# Fitting a minibinder to a Helicobacter acetyltransferase

The binder covers a largely hydrophobic helix face, bordered by more polar loops, on Helicobacter UDP-4-amino-4,6-dideoxy-N-acetyl-beta-L-altrosamine N-acetyltransferase. It is 75 residues long and meets this surface with its third and fourth helices.

Target sequence: MIEFKNFVDLNAVERVLVFAWRNHLHIAPLMKTQTIPLKEHLKFIESLKQDKSKRYFLVIDGDEVLGVVCFVDIKLGISCEFGIYQNPDLRGFGAKLMEAMLQYASEVLKVKILHACAFNHNKKAIALYTKFGFCLTKKDTTMSYFLLEISANTCDTNCKNTESQTAIPNNSAGGGGI

Starting binder: SKIIELVKTGTIDEKVIEQIREIVLSLDEEEFEELAAELIDYIKEARKKGEKKLGDIGEKIMSIMIKIFMKKQSQ

Predicted starting complex, target first:
């Protein structure tokens, strides 16, 4: 059973776990701010208690801690941007994190539009987003920007709305699936 | 610190794992957070110097420390 544990409810070891992941060799380069010191990490988590536009979750499946799912720029019932990063000690859980993210976004946040971005060199994230029906809306020299419209009751494997769409640039901490 | 000295041994055998367990079980939550930050800083510096193996060992030791502390808190 998948469980979302809010960052504001993490205990000390869980905060260290996500801190270590956030600064991991394979995760930090995929983040806009790269590595961060412990004080900055703890200050960020504290700030989430008062910031209604952001939700960060540790994702747990039974006895396995799978990774992080986050949402930023949350406009309940309308839109948000998401980010995902996988536990670097695991392989092959990107799709499961995406499925869990989509379920939370549609059922809890009730958003109709999901945004994502990834560094152009983050091939795994780009492939993962494309697999889940996200459409590329903008690309600059550094980033690719994606959009998914959730309200469709149709297939989860293709993008029904393939026309070009203007994306709003976003500097979220979100990364790709690993 | 003692954890950094274990990273510098360049291996993770049963003796190293037992020493990690002894260290981690002696820590409270604040001490554990501080040790984790110290180890992360060491890993960053080792990788900056091109010492890939020490960085990799450091990250493995971090994962072991976290698992031990999680188990300690759960009983």
């Amino acid at each position: 059973m998948i469980e979302f544990k809010n960052f504001v409810d993490l205990n000390a070891v869980e905060r260290v776990l996500v801190f270590a992941w956030r600064n991991h060799l394979h995760i930090a380069p995929l983040m806009k701010t790269q590595t961060i010191p412990l004080k900055e990490h703890l200050k960020f988590i504290e700030s989430l208690k008062q910031d209604k536009s952001k939700r960060y979750f540790l994702v747990i499946d039974g006895d396995e801690v799978l990774g992080v799912v986050c949402f930023v720029d949350i406009k309940l019932g309308i839109s948000c941007e998401f980010g995902i990063y996988q536990n670097p000690d695991l392989r092959g859980f990107g799709a499961k994190l995406m499925e869990a993210m989509l379920q939370y976004a549609s059922e809890v946040l009730k958003v109709k539009i999901l945004h994502a971005c990834a560094f152009n060199h983050n091939k795994k994230a780009i492939a993962l987003y494309t697999k889940f029906g996200f459409c590329l809306t903008k690309k600059d020299t550094t980033m690719s920007y994606f959009l998914l419209e959730i309200s469709a009751n149709t297939c989860d494997t293709n993008c029904k709305n393939t026309e070009s769409q203007t994306a709003i640039p976003n500097n979220s901490a979100g990364g790709g699936g690993i | 610190s003692k954890i950094i000295e274990l990273v510098k041994t360049g291996t993770i055998d049963e003796k190293v794992i037992e020493q990690i367990r002894e260290i981690v079980l002696s820590l409270d939550e604040e001490e554990f957070e501080e040790l984790a930050a110290e180890l992360i800083d060491y890993i960053k510096e080792a990788r900056k110097k091109g010492e890939k193996k020490l960085g990799d060992i450091g990250e493995k030791i971090m994962s072991i420390m976290i698992k031990i502390f999680m188990k300690k808190q759960s009983q």

Every structure and outcome here comes from computational prediction, with nothing measured at the bench. Each variant is built on the best design so far, called the baseline, and compared with it.

## 1. Q73F

Q73F is predicted to weaken binding. The glutamine, near the end of helix 4, rests against target V13. Phenylalanine might seem a natural partner for valine, but the variant has no reliable modelled placement, so the cause is unclear.

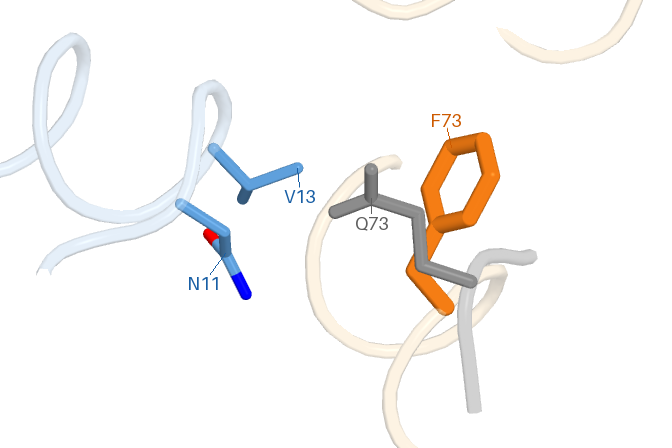
Q73F near target N11 and V13, with the old side chain gray, the new one orange and target residues blue. The close-ups each come from a single predicted structure, whose polar contacts are dashed; the text counts only contacts that most of the models share.

## 2. S63V

S63V underperforms badly in silico. The serine on helix 4 hydrogen-bonds to target D89, and with valine the complex becomes uncertain. Putting a nonpolar, beta-branched side chain in a helix and beside a carboxylate may be the problem.

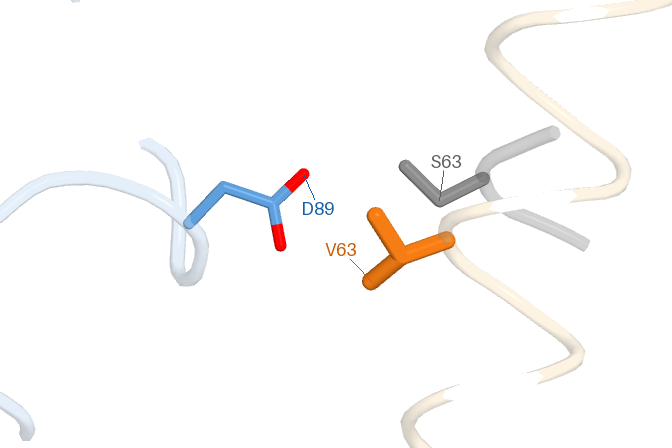
S63V beside target D89.

## 3. E59V

With E59V, predicted binding weakens sharply. The glutamate reaches from helix 4 to hydrogen-bond with target H24 and the backbone of L25. Valine's side chain cannot make these bonds, which probably explains why no convincing arrangement emerges.

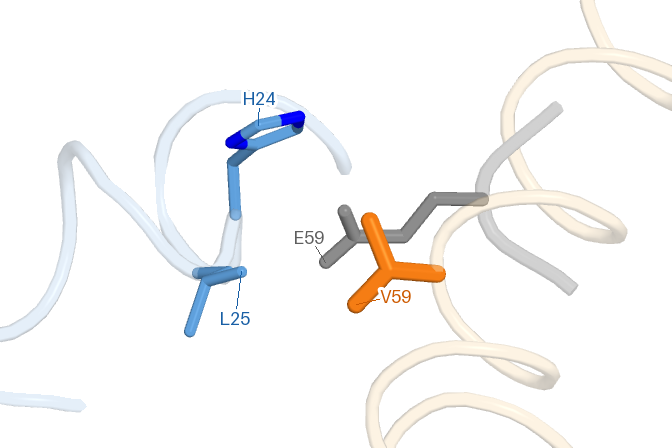
E59V with target H24 and L25.

## 4. I40L, K44F, E59D and Q73F

Together, I40L, K44F, E59D and Q73F fall far below the baseline in silico. Binder I40 originally lies against target F19, A20 and N23, and binder K44 against target T35. Aspartate shortens the reach toward target H24, and Q73F has already underperformed alone, but without a dependable structure the blame cannot be divided.

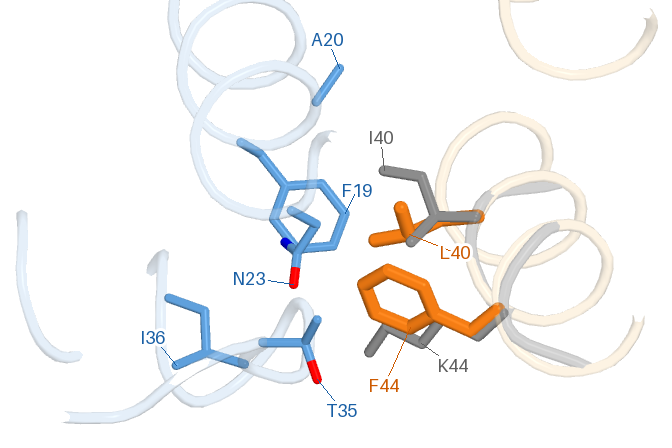
I40L and K44F, laid onto the baseline's pose, near target F19, A20, N23 and T35.

## 5. E59L

E59L is predicted to weaken binding greatly, and leaves the docking unresolved. Leucine is longer than valine and better suited to a helix, yet equally unable to hydrogen-bond to target H24 and L25. Lost polarity is the likely common cause.

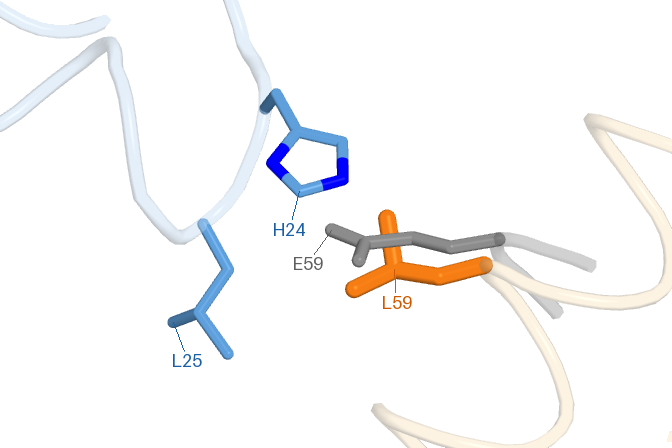
E59L next to target H24 and L25.

## 6. F32L

F32L outperforms by a wide margin in silico and becomes the baseline. On helix 3, leucine sits against target V13 and V16, just as phenylalanine does. Elsewhere, binder M70 picks up target E14 and L17, while binder A36, I40 and Q73 ease away from target V16, A20 and V13, respectively. The smaller aliphatic side chain may let the helices settle together more comfortably.

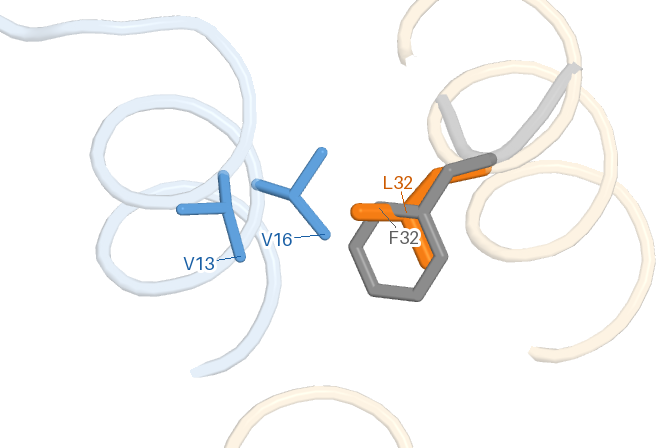
F32L against target V13 and V16.

## 7. E59Q

E59Q substantially weakens predicted binding. Glutamine still touches target H24, but the hydrogen bonds to it and to the L25 backbone disappear, and binder M70 leaves target E14. Binder Q73 regains target V13. A polar side chain alone seems insufficient here unless its bonds actually form.

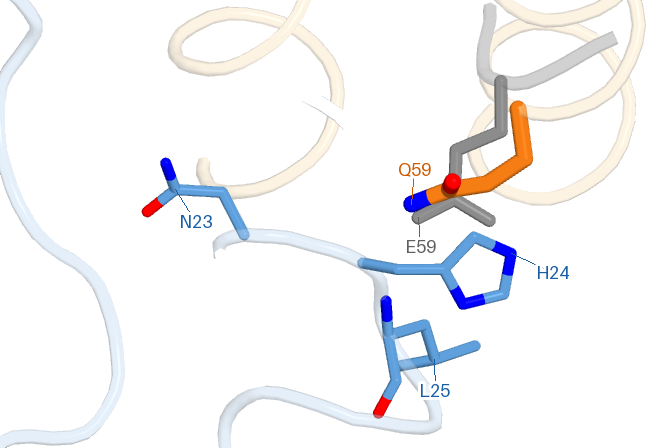
E59Q near target N23, H24 and L25.

## 8. L32F, E59Y, M62Q and S63E

The combination of L32F, E59Y, M62Q and S63E underperforms heavily in silico, with no trustworthy binding geometry. It undoes the favorable leucine, puts a ring where glutamate bonds to the target loop, and makes the contact with target A20 polar. It also brings a negative charge toward target D89. Any of these could contribute.

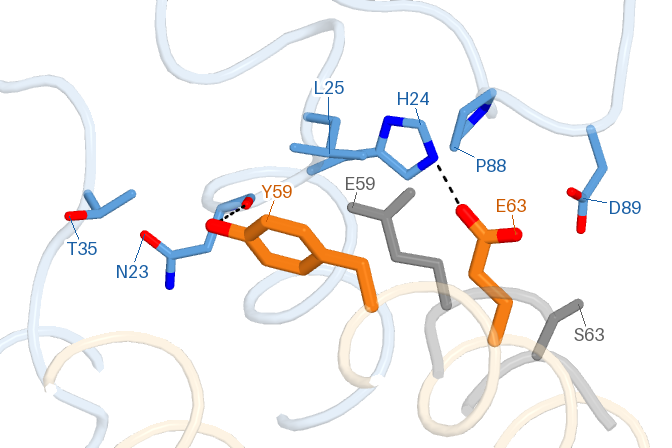
E59Y and S63E with target residues including H24, L25 and D89.

## 9. A37G, K44T, E59Q and F69Y

A37G, K44T, E59Q and F69Y are together predicted to strengthen binding, and all carry forward. The smaller G37 and T44 only graze target L38 and T35, where their predecessors pack, while Y69 keeps an aromatic ring on target V13. Binder E33 gains target A12, and binder A36 gains target V16 and F19.

This time Q59 retains the hydrogen bonds to target H24 and the L25 backbone. Perhaps the trimmed helix 3 seats differently and aligns the amide, though no replacement can be credited individually. Binder S63 loses its bond to target D89, so that bond appears dispensable here.

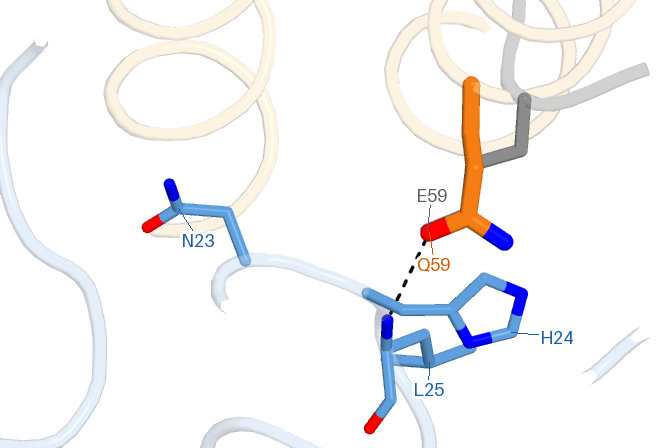
E59Q in this combination, with target N23, H24 and L25.

## 10. E33Q, R47V, Q59L and Q73V

Predicted binding is much weaker with E33Q, R47V, Q59L and Q73V. The replacements remove the charge that pairs with target R15, shorten the side chain lying on target L25, and eliminate the amide bonding to that loop. Binder Q73 has only glancing contact to lose. The variant cannot be placed with confidence, and the individual costs are unknown.

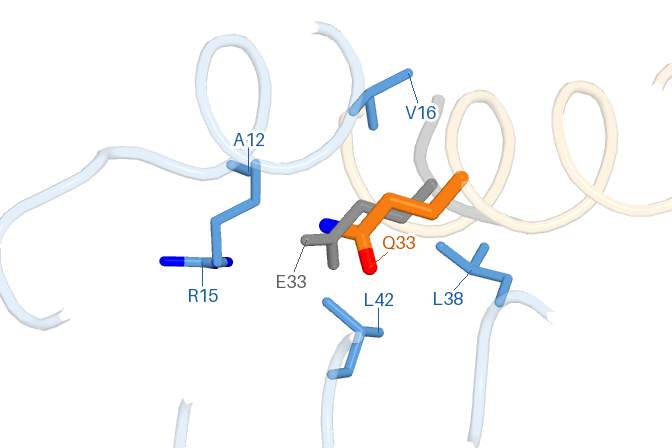
E33Q among target A12, R15, V16, L38 and L42.

## 11. E29F

E29F markedly underperforms the baseline in silico. The glutamate on helix 3 touches target A12, and phenylalanine extends that contact to V13. However, binder L32 loses target V13, binder E33 loses target A12, and binder Q59 loses its hydrogen bond to target H24. The ring seems to win local packing by disturbing the wider fit.

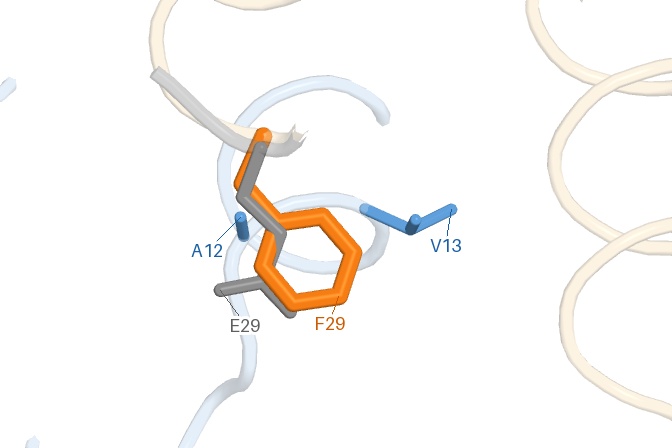
E29F beside target A12 and V13.

## 12. Q59R

Q59R is expected to weaken binding considerably. Arginine stays against target H24 but reproduces none of glutamine's hydrogen bonding, plausibly because it is longer and its side chain only donates. Binder L32, A36 and M70 also shed packing contacts, and the restored bond from binder S63 to target D89 does not compensate.

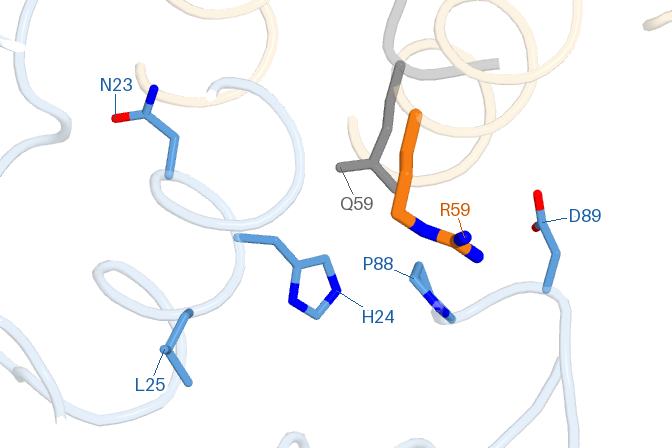
Q59R with target N23, H24, L25, P88 and D89.

## 13. I40Q

I40Q outperforms in silico and joins the baseline. Like isoleucine, glutamine lies against target F19 and N23. Its amide may suit this partly polar spot, but no new hydrogen bond appears, and binder A36 and M62 lose target F19 and A20, respectively. The contacts do not explain the gain.

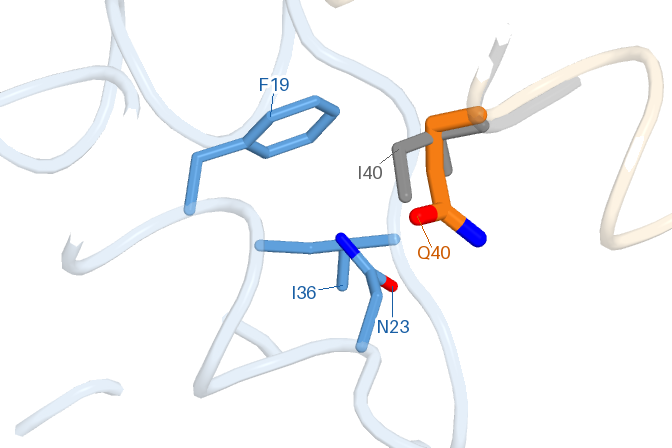
I40Q near target F19, N23 and I36.

## 14. E29W, G37N, D56E and Y69H

Combining E29W, G37N, D56E and Y69H greatly weakens computed binding. W29 and H69 keep the contacts with target A12 and V13, N37 now packs against target L38, and position 56 still just brushes target L25. Meanwhile binder L32 and A36 lose target V16, and binder E33 loses target A12. Added bulk may displace helix 3, echoing E29F, although no replacement is isolated.

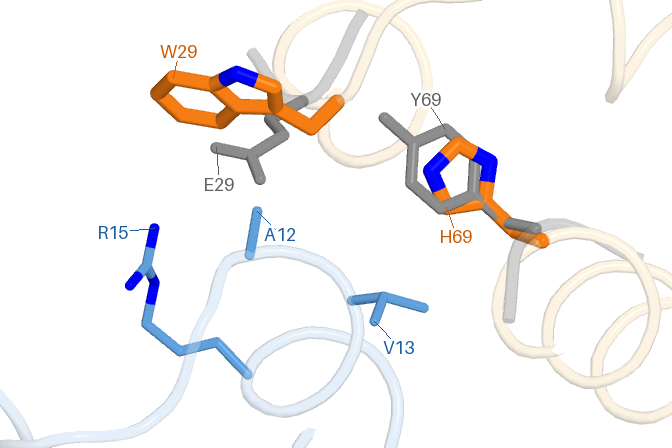
E29W and Y69H around target A12, V13 and R15.

## 15. E33L

E33L leaves predicted binding essentially unchanged, so the baseline keeps glutamate. Leucine preserves the packing against target A12 and V16, gives up the salt bridge to R15 and reaches L42. The added hydrophobic contact may offset the lost charge pair.

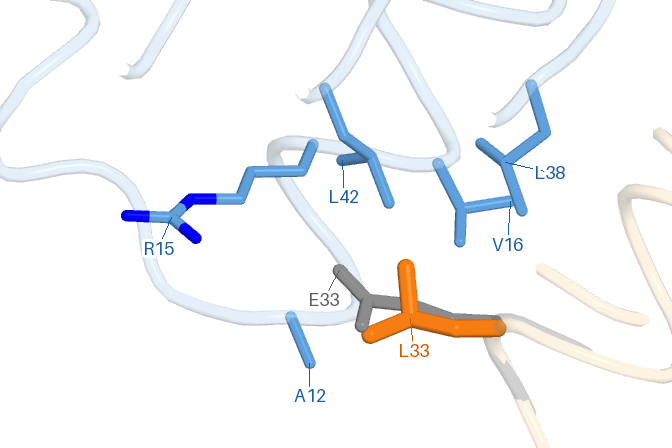
E33L among target A12, R15, V16, L38 and L42.

## The resulting design

The best design is variant 13, which carries F32L, A37G, I40Q, K44T, E59Q and F69Y. It far outperforms the starting binder in silico, and its interface is confidently modelled.

Final binder: SKIIELVKTGTIDEKVIEQIREIVLSLDEEELEELAGELQDYITEARKKGEKKLGDIGQKIMSIMIKIYMKKQSQ

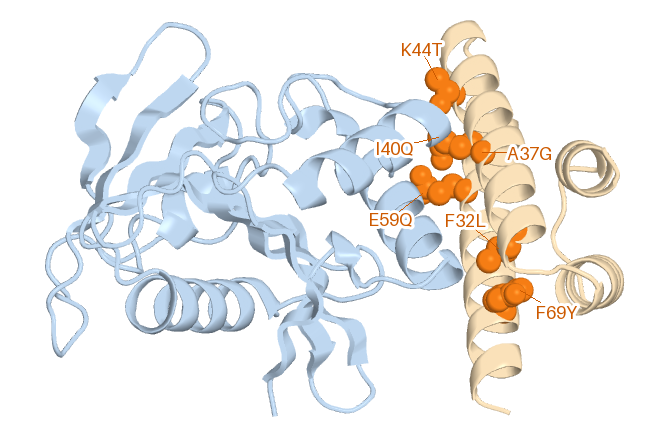
The whole final complex, with the target pale blue, the binder pale orange and side chains that differ from the start as orange spheres.

## What this target wants from a binder

Along the target helix, the predictions favor well-fitted hydrophobic packing over V13, V16 and L17, supplied by binder L32, A36, I66, Y69 and M70. Leucine is much preferred to phenylalanine at position 32, and glutamine is preferred to isoleucine at 40, facing target F19 and N23. Binder position 33 accepts glutamate or leucine.

At the loops, they favor a glutamate or glutamine at binder position 59 placed to hydrogen-bond with target H24 and the L25 backbone. Glutamine manages this alongside G37, T44 and Y69, but not as a lone replacement. Binder R47 covers target L25, and binder K67 forms a salt bridge with target D89.

The predictions argue against valine, leucine or arginine at binder position 59, valine at 63, and large aromatic side chains at the edge positions 29 and 73.